Scientist: Our starting design is an 83-residue minibinder: MSRRRRYLLNLAIKPFTFFTKKYYESGDPEKAEAARRLARRLARNNPELAERYLEVLEEKGGKWDETERIQYEILKEVKAASQ

Its target is a flavodoxin from a Gammaproteobacteria bacterium: MKRLVMIYHSQSGRTEDIANSIIRGIGSEDLGIDFESCRALEAGCEQILRADGVIFGTPANFGYMSGILKDFFDRCFYGLEGKVDAMPYSIFVGASTDGVGAIESVRKICSGLRLKEVQEPLIIMRHVKEKEHKLCRDFGLAMAMGLETGIF

Modelled complex:
């Protein structure tokens, strides 16, 4: 059974709403996926070490990922280095004006861990309404299907 | 093909599309090889899905964007080699 983990930070309700919609998407088809969601403050290396794929989520803060997600990477980088090569990952961002810098900051660390980006990043820049909920659900389902079918 | 099956096909193919786009945006041979490995993996692990996507591309009659054209070429190579 494939294991999917989400590691994310949310300060306001927007990034939490995005995460919840992605989770609904992951569960929207009866896939044999073992899923865990964990806040970055509470996560350690073991969440990724036991996973087959990982979704990272962050608000965009001043053109970067949140300090709390960065703290997770600072705590865990060397515990993961050399142990997670080619693991599929994807990124979601809740942004007010621009999410590109946040994505690039996560990509830089994930490249150092030799993780493999497998989806276009999801950037939500508005209130999460039905259109945005559908994008979030599709993002989650696509990640889960890729793991379950063995395509990644 | 039903609307739901087409929807699920499109989601399952997204990784192949993503790697194919990275290849032609960068011109990087390693990205091209990653796209081919994905196509081989798709064909081995889910041959019905690979065949259905090839049929979708063929129905377009060559009216493809660059990503679709490259995907068609890769899938034809993989299919020819898998005999």
């Amino acid at each position: 059974m494939k294991r999917l983990v989400m590691i994310y930070h949310s300060q306001s309700g927007r990034t939490e709403d995005i995460a919840n919609s992605i989770i609904r998407g992951i569960g929207s088809e009866d896939l044999g996926i073992d899923f865990e969601s964990c806040r970055a403050l509470e996560a350690g290396c073991e969440q990724i070490l036991r996973a087959d794929g990982v979704i990272f989520g962050t608000p965009a803060n001043f053109g970067y990922m949140s300090g709390i997600l960065k703290d997770f990477f600072d705590r865990c980088f060397y515990g993961l280095e050399g142990k997670v090569d080619a693991m599929p990952y994807s990124i979601f961002v809740g942004a007010s004006t621009d999410g590109v810098g946040a994505i690039e900051s996560v990509r830089k660390i994930c490249s150092g861990l030799r993780l493999k980006e497998v989806q276009e990043p999801l950037i939500i820049m508005r209130h999460v309404k039905e259109k945005e909920h559908k994008l979030c659900r599709d993002f989650g389902l696509a990640m889960a299907m890729g793991l379950e079918t063995g395509i990644f | 093909m039903s609307r739901r099956r087409r929807y699920l096909l499109n989601l399952a193919i997204k990784p192949f599309t993503f790697f194919t786009k990275k290849y032609y945006e960068s011109g990087d041979p390693e990205k091209a090889e990653a796209a081919r490995r994905l196509a081989r993996r798709l064909a081995r692990n889910n041959p019905e899905l690979a065949e259905r996507y090839l049929e979708v591309l063929e129905e377009k009659g060559g009216k493809w964007d660059e990503t679709e054209r490259i995907q068609y070429e890769i899938l034809k190579e993989v299919k020819a080699a898998s005999q």

How does the binder sit on it?

Colleague: The binder is helical, and the predictions give it no reliable position on the target. Every structure here, and every verdict on binding, is computed rather than measured. Each mutant is compared with the reference, the best design so far.

Scientist: What happens with K14->E, F19->W, L38->E and E66->K in the binder?

Colleague: Together they are expected to reduce affinity. They reverse charges in helices 1 and 4, enlarge a ring in helix 1 and add a charge to helix 2. Neither design docks convincingly, so contacts cannot explain the result.

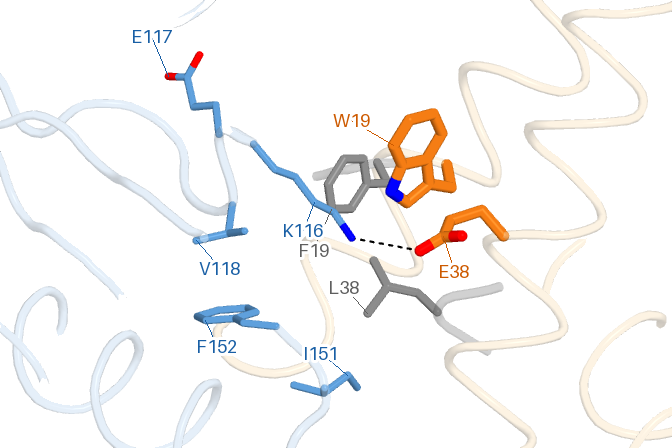
Binder mutations F19->W and L38->E with target K116, E117, V118, I151 and F152, showing old side chains in gray, new ones in orange and target residues in blue. These views use one predicted model apiece and draw its polar contacts as dashes; some don't hold up in repeat predictions, and the text doesn't count them.

Scientist: And K22->Y with L42->I?

Colleague: Predicted affinity falls. Helix 1 trades a charge for an aromatic ring and helix 2 gets a differently branched side chain, but the binder's placement stays uncertain.

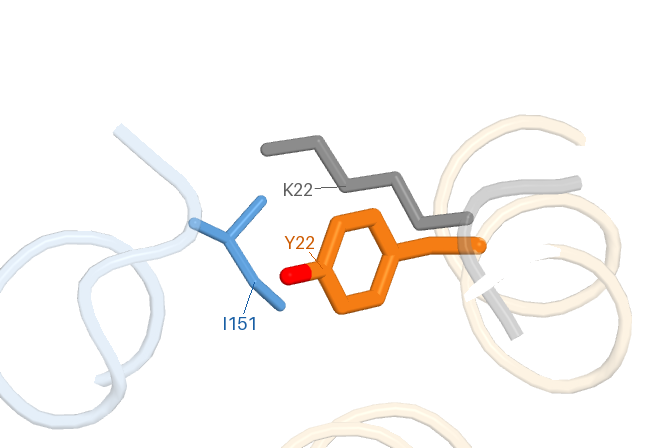
K22->Y with target I151, the old binder superimposed on the new pose.

Scientist: What about L8->I alone?

Colleague: That is expected to reduce affinity too. Isoleucine branches closer to the backbone and generally suits helices less well than leucine. This might matter in helix 1, though without a dependable pose it is a guess.

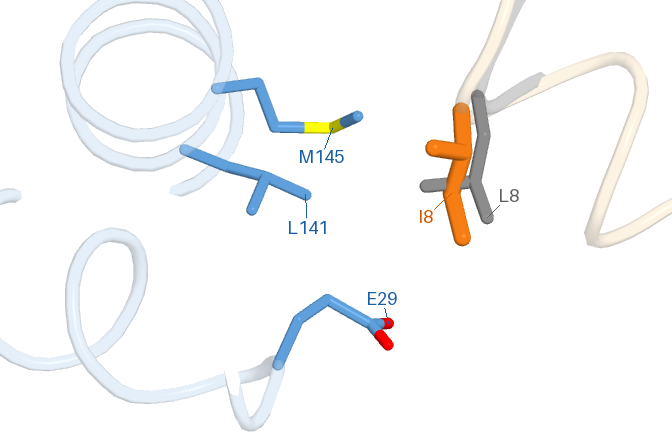
L8->I with target E29, L141 and M145.

Scientist: And K14->P?

Colleague: Lower affinity is expected, so the start remains the reference. Proline lacks a backbone hydrogen-bond donor and may distort helix 1 here, but there are still no reliable contacts to consult.

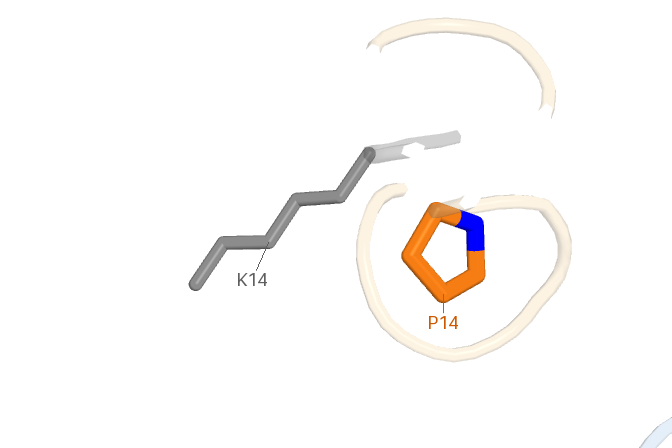
K14->P, with no target residue near enough to draw.

Scientist: How about Y7->L, R41->N, N46->F and K76->R?

Colleague: This mutant is expected to enhance affinity greatly, and it becomes the reference. The binder now has a defined pose. L7 in helix 1 rests against target M145. N41 in helix 2 lies against target I151 and hydrogen-bonds to its backbone, while F46, in a loop, covers target T149 and I151. R76 in helix 4 makes no lasting contact. The new nonpolar side chains plausibly suit this hydrophobic stretch, though no single mutation can take the credit.

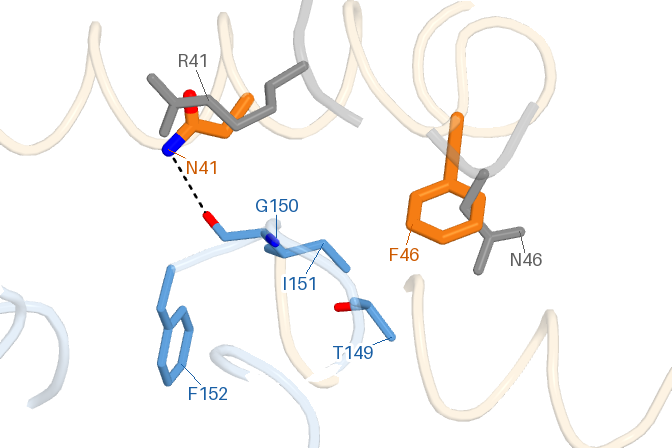
R41->N and N46->F with target T149, G150, I151 and F152.

Scientist: From there, what do L8->T and L42->K do?

Colleague: They are expected to reduce affinity sharply. In the reference, binder L8 nestles against target M145, T149 and I151, and binder L42 grazes that same I151. The mutant loses its defined pose, perhaps because a polar group and a charge fit this nonpolar patch poorly.

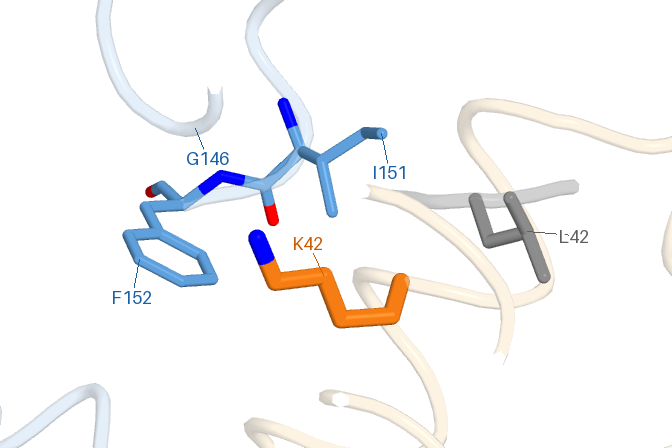
L42->K with target G146, I151 and F152, the mutant superimposed on the reference pose.

Scientist: What about F19->W with F46->N?

Colleague: A large drop in affinity is predicted. Binder F19 lies along target E117, V118 and Q119, whereas W19 only brushes E117. Back as asparagine, binder position 46 loses target I151 and hardly reaches T149. Binder L11 and L42 gain packing against target L141 and I151 respectively, apparently too little to offset two weakened aromatic contacts.

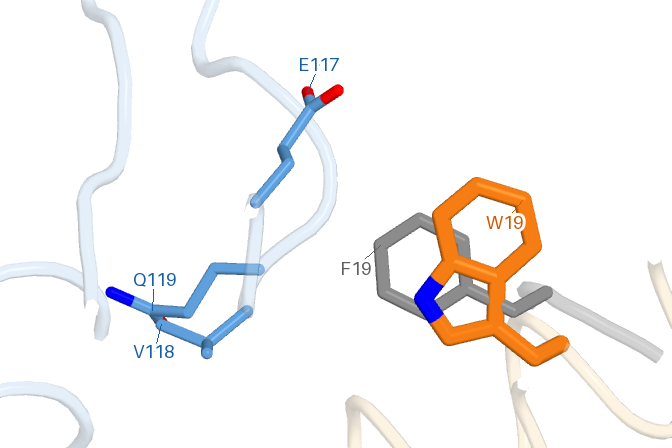
F19->W with target E117, V118 and Q119.

Scientist: And L8->A by itself?

Colleague: It is expected to reduce affinity greatly. Alanine only skims target M145, T149 and I151, where leucine fits snugly. Since alanine suits helices well, lost nonpolar packing is the likely cause, and this time position 8 is isolated.

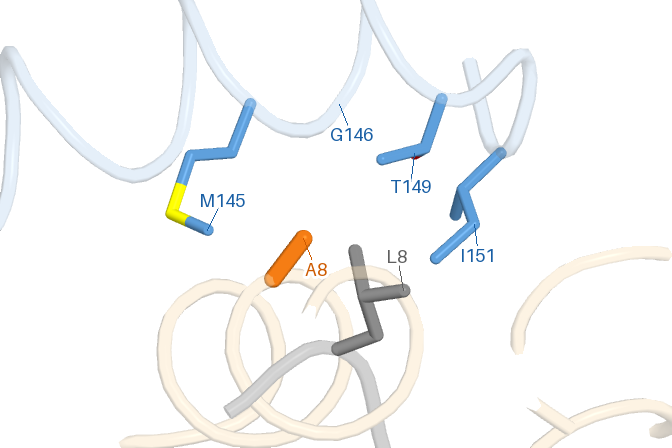
L8->A with target M145, G146, T149 and I151.

Scientist: What of L8->W together with A12->K?

Colleague: Predicted affinity falls steeply, and no clear pose survives. Tryptophan may be too bulky for the space L8 fills, while lysine brings a long, charged side chain to where binder A12 meets target I151. Either or both could be responsible.

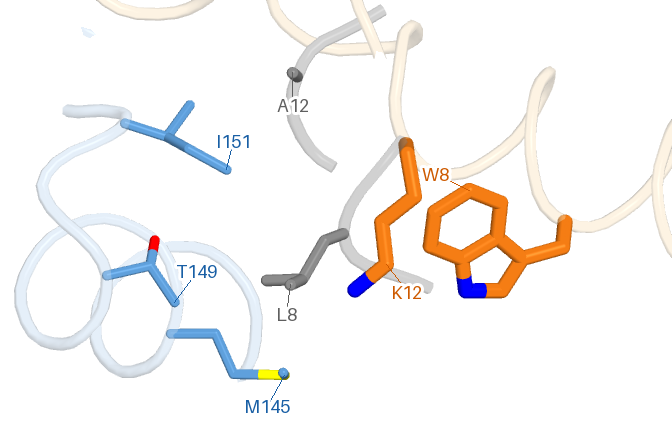
A12->K and L8->W with target M145, T149 and I151, the mutant superimposed on the reference pose.

Scientist: How does L38->I fare?

Colleague: It is expected to enhance affinity, so I38 joins the reference. Both side chains reach from helix 2 to target F152. Isoleucine may fit the ring more closely, but the contacts alone do not explain the gain.

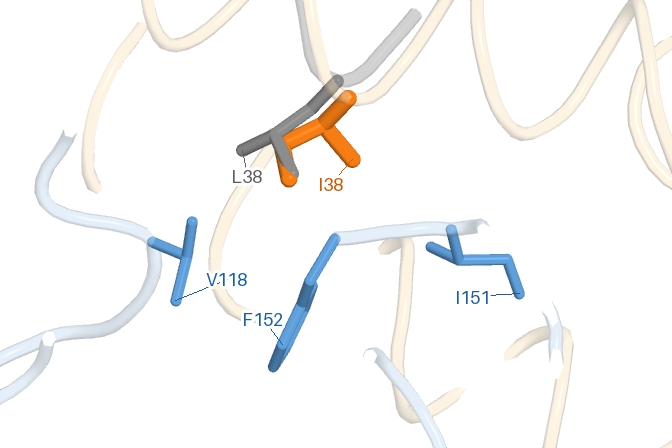
L38->I with target V118, I151 and F152.

Scientist: And R3->L, L7->D, F19->P and A34->G?

Colleague: Affinity is expected to be much reduced, with the binder no longer reliably placed. In the reference, binder R3 forms a salt bridge with target E29, L7 meets target M145, F19 covers target E117 to Q119, and A34 just reaches target E117. The mutations remove a paired charge and a ring and put an acid at a nonpolar contact. Proline and glycine may also unsettle the helices, and these effects cannot be separated.

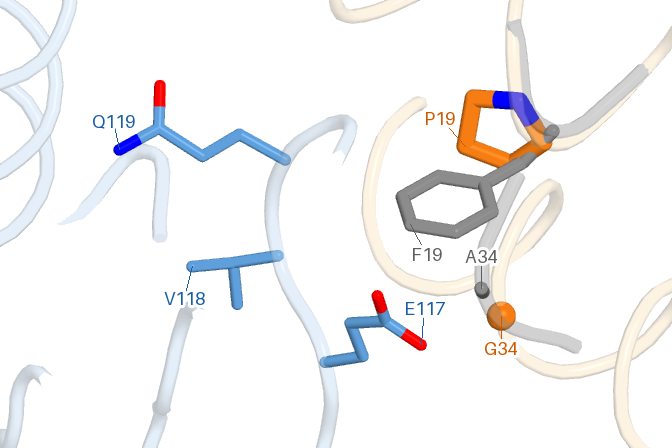
F19->P and A34->G with target E117, V118 and Q119, the mutant superimposed on the reference pose.

Scientist: What does P15->S do in helix 1?

Colleague: It reduces predicted affinity. Proline presses against target F152, while serine only grazes target I151 and F152. The pose also shifts: binder L7 picks up target E29 and L141, F18 trades target P121 for E117, and F19 loses target E117 and Q119. Although proline often disrupts helices, this one seems to help seat the binder.

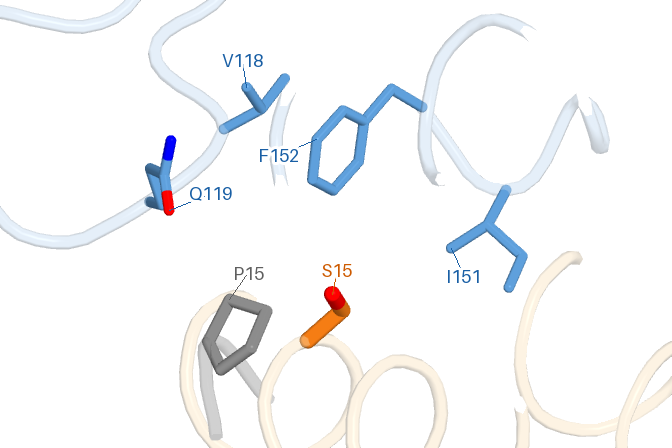
P15->S with target V118, Q119, I151 and F152.

Scientist: How about R3->T, L11->V, R37->D and N41->R?

Colleague: That combination is expected to reduce affinity severely, and the pose becomes uncertain. Threonine cannot keep the salt bridge to target E29. Valine may fall short where L11 meets target A142, M145, G146 and F152, and arginine may not reproduce N41's hydrogen bonds to the backbone of target G150 and I151. Replacing R37 removes a positive charge beside target K116, but any benefit is hidden.

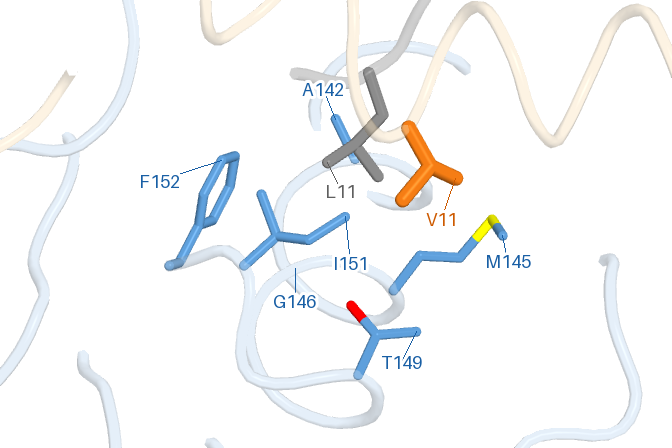
L11->V with target A142, M145, G146, T149, I151 and F152, the mutant superimposed on the reference pose.

Scientist: And L11->I with F18->Y?

Colleague: Enhanced affinity is expected, and both helix 1 mutations enter the reference. I11 keeps target A142, M145 and F152 but loses G146. Y18 preserves the ring's packing against target E120 and P121 and adds a hydrogen bond to target R107. Elsewhere, binder N45 settles against target G150, and binder K31 comes near the similarly charged target R107. The new hydrogen bond is a plausible cause, though neither mutation is tested alone.

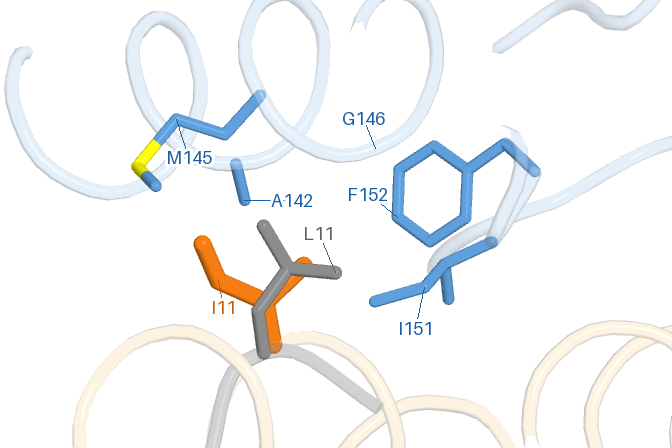
L11->I with target A142, M145, G146, I151 and F152.

Scientist: What about A34->I and R37->E in helix 2?

Colleague: The pair is expected to reduce affinity. I34, like alanine, scarcely reaches target E117. E37 still lies against target K116 and gains a salt bridge with it, but arginine's hydrogen bond to the backbone of target F152 is gone. Target I151 now meets binder A12 instead of L8, binder E30 loses its hydrogen bond to target S111, and binder K31 leaves target R107. The losses seem to outweigh the better charge pairing.

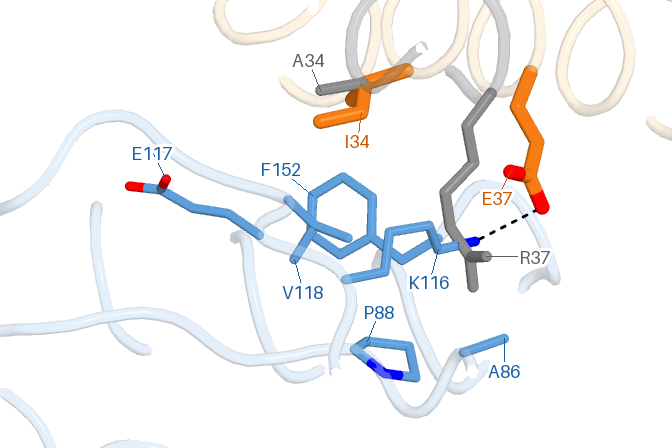
R37->E and A34->I with target A86, P88, K116, E117, V118 and F152.

Scientist: And Y18->F, F19->W, K63->E and V78->F?

Colleague: Predicted affinity goes down. F18 keeps its packing but cannot hydrogen-bond to target R107, while W19 this time retains target E117, V118 and Q119. Binder positions 63, in a loop, and 78, in helix 4, have no persistent contact before or after. Binder A12 gains target I151, while E30, K31 and N45 lose contacts with target S111, R107 and G150 respectively. The missing hydrogen bonds may matter, but four mutations leave the cause open.

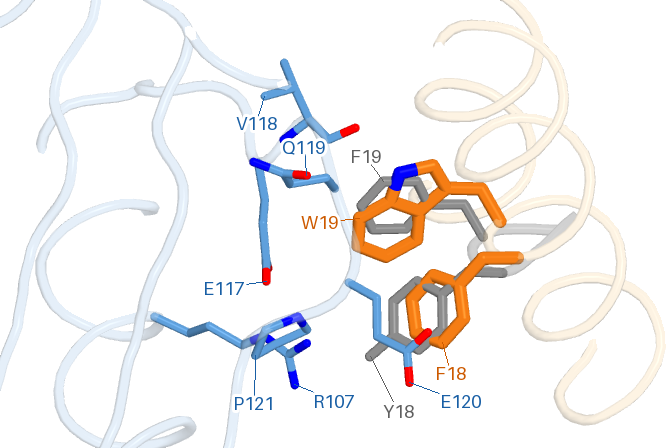
F19->W and Y18->F with target R107, E117, V118, Q119, E120 and P121.

Scientist: Which design comes out best overall?

Colleague: The one carrying Y7->L, L11->I, F18->Y, L38->I, R41->N, N46->F and K76->R, which together are expected to enhance affinity greatly over the start. Its modelled interface is confident, and its sequence is: MSRRRRLLLNIAIKPFTYFTKKYYESGDPEKAEAARRIARNLARNFPELAERYLEVLEEKGGKWDETERIQYEILREVKAASQ

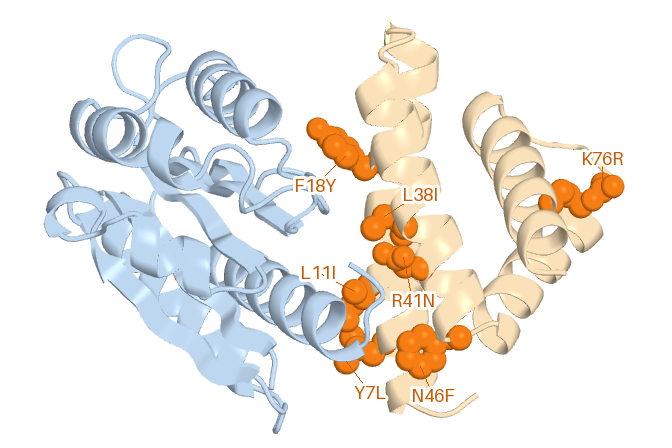
The final complex, with the target in pale blue, the binder in pale orange and side chains that differ from the start as orange spheres.

Scientist: So what does this target want from a binder?

Colleague: The predictions favor nonpolar packing around the target's C-terminal M145, T149, I151 and F152. The binder supplies it with leucines at 7 and 8, isoleucines at 11 and 38, proline at 15 and phenylalanine at 46. Single mutations support L8, P15 and I38 most directly. Nearby, the aromatic rings of binder Y18 and F19 cover the target loop from E117 to P121.

Polar contacts complete the modelled interface. Binder R3 and R4 pair with target E29 and E148, and binder Y18 and E30 hydrogen-bond to target R107 and S111. Binder R37, N41 and N45 bond to the backbone of target F152, I151 and G150 respectively.

The predictions disfavor shrinking L8 or putting serine at 15. Less certainly, because the mutations come in groups, they argue against tryptophan at 8 or 19, charges at 7, 12 or 42, losing the ring at 46, and giving up the backbone hydrogen bond at 37 for a salt bridge.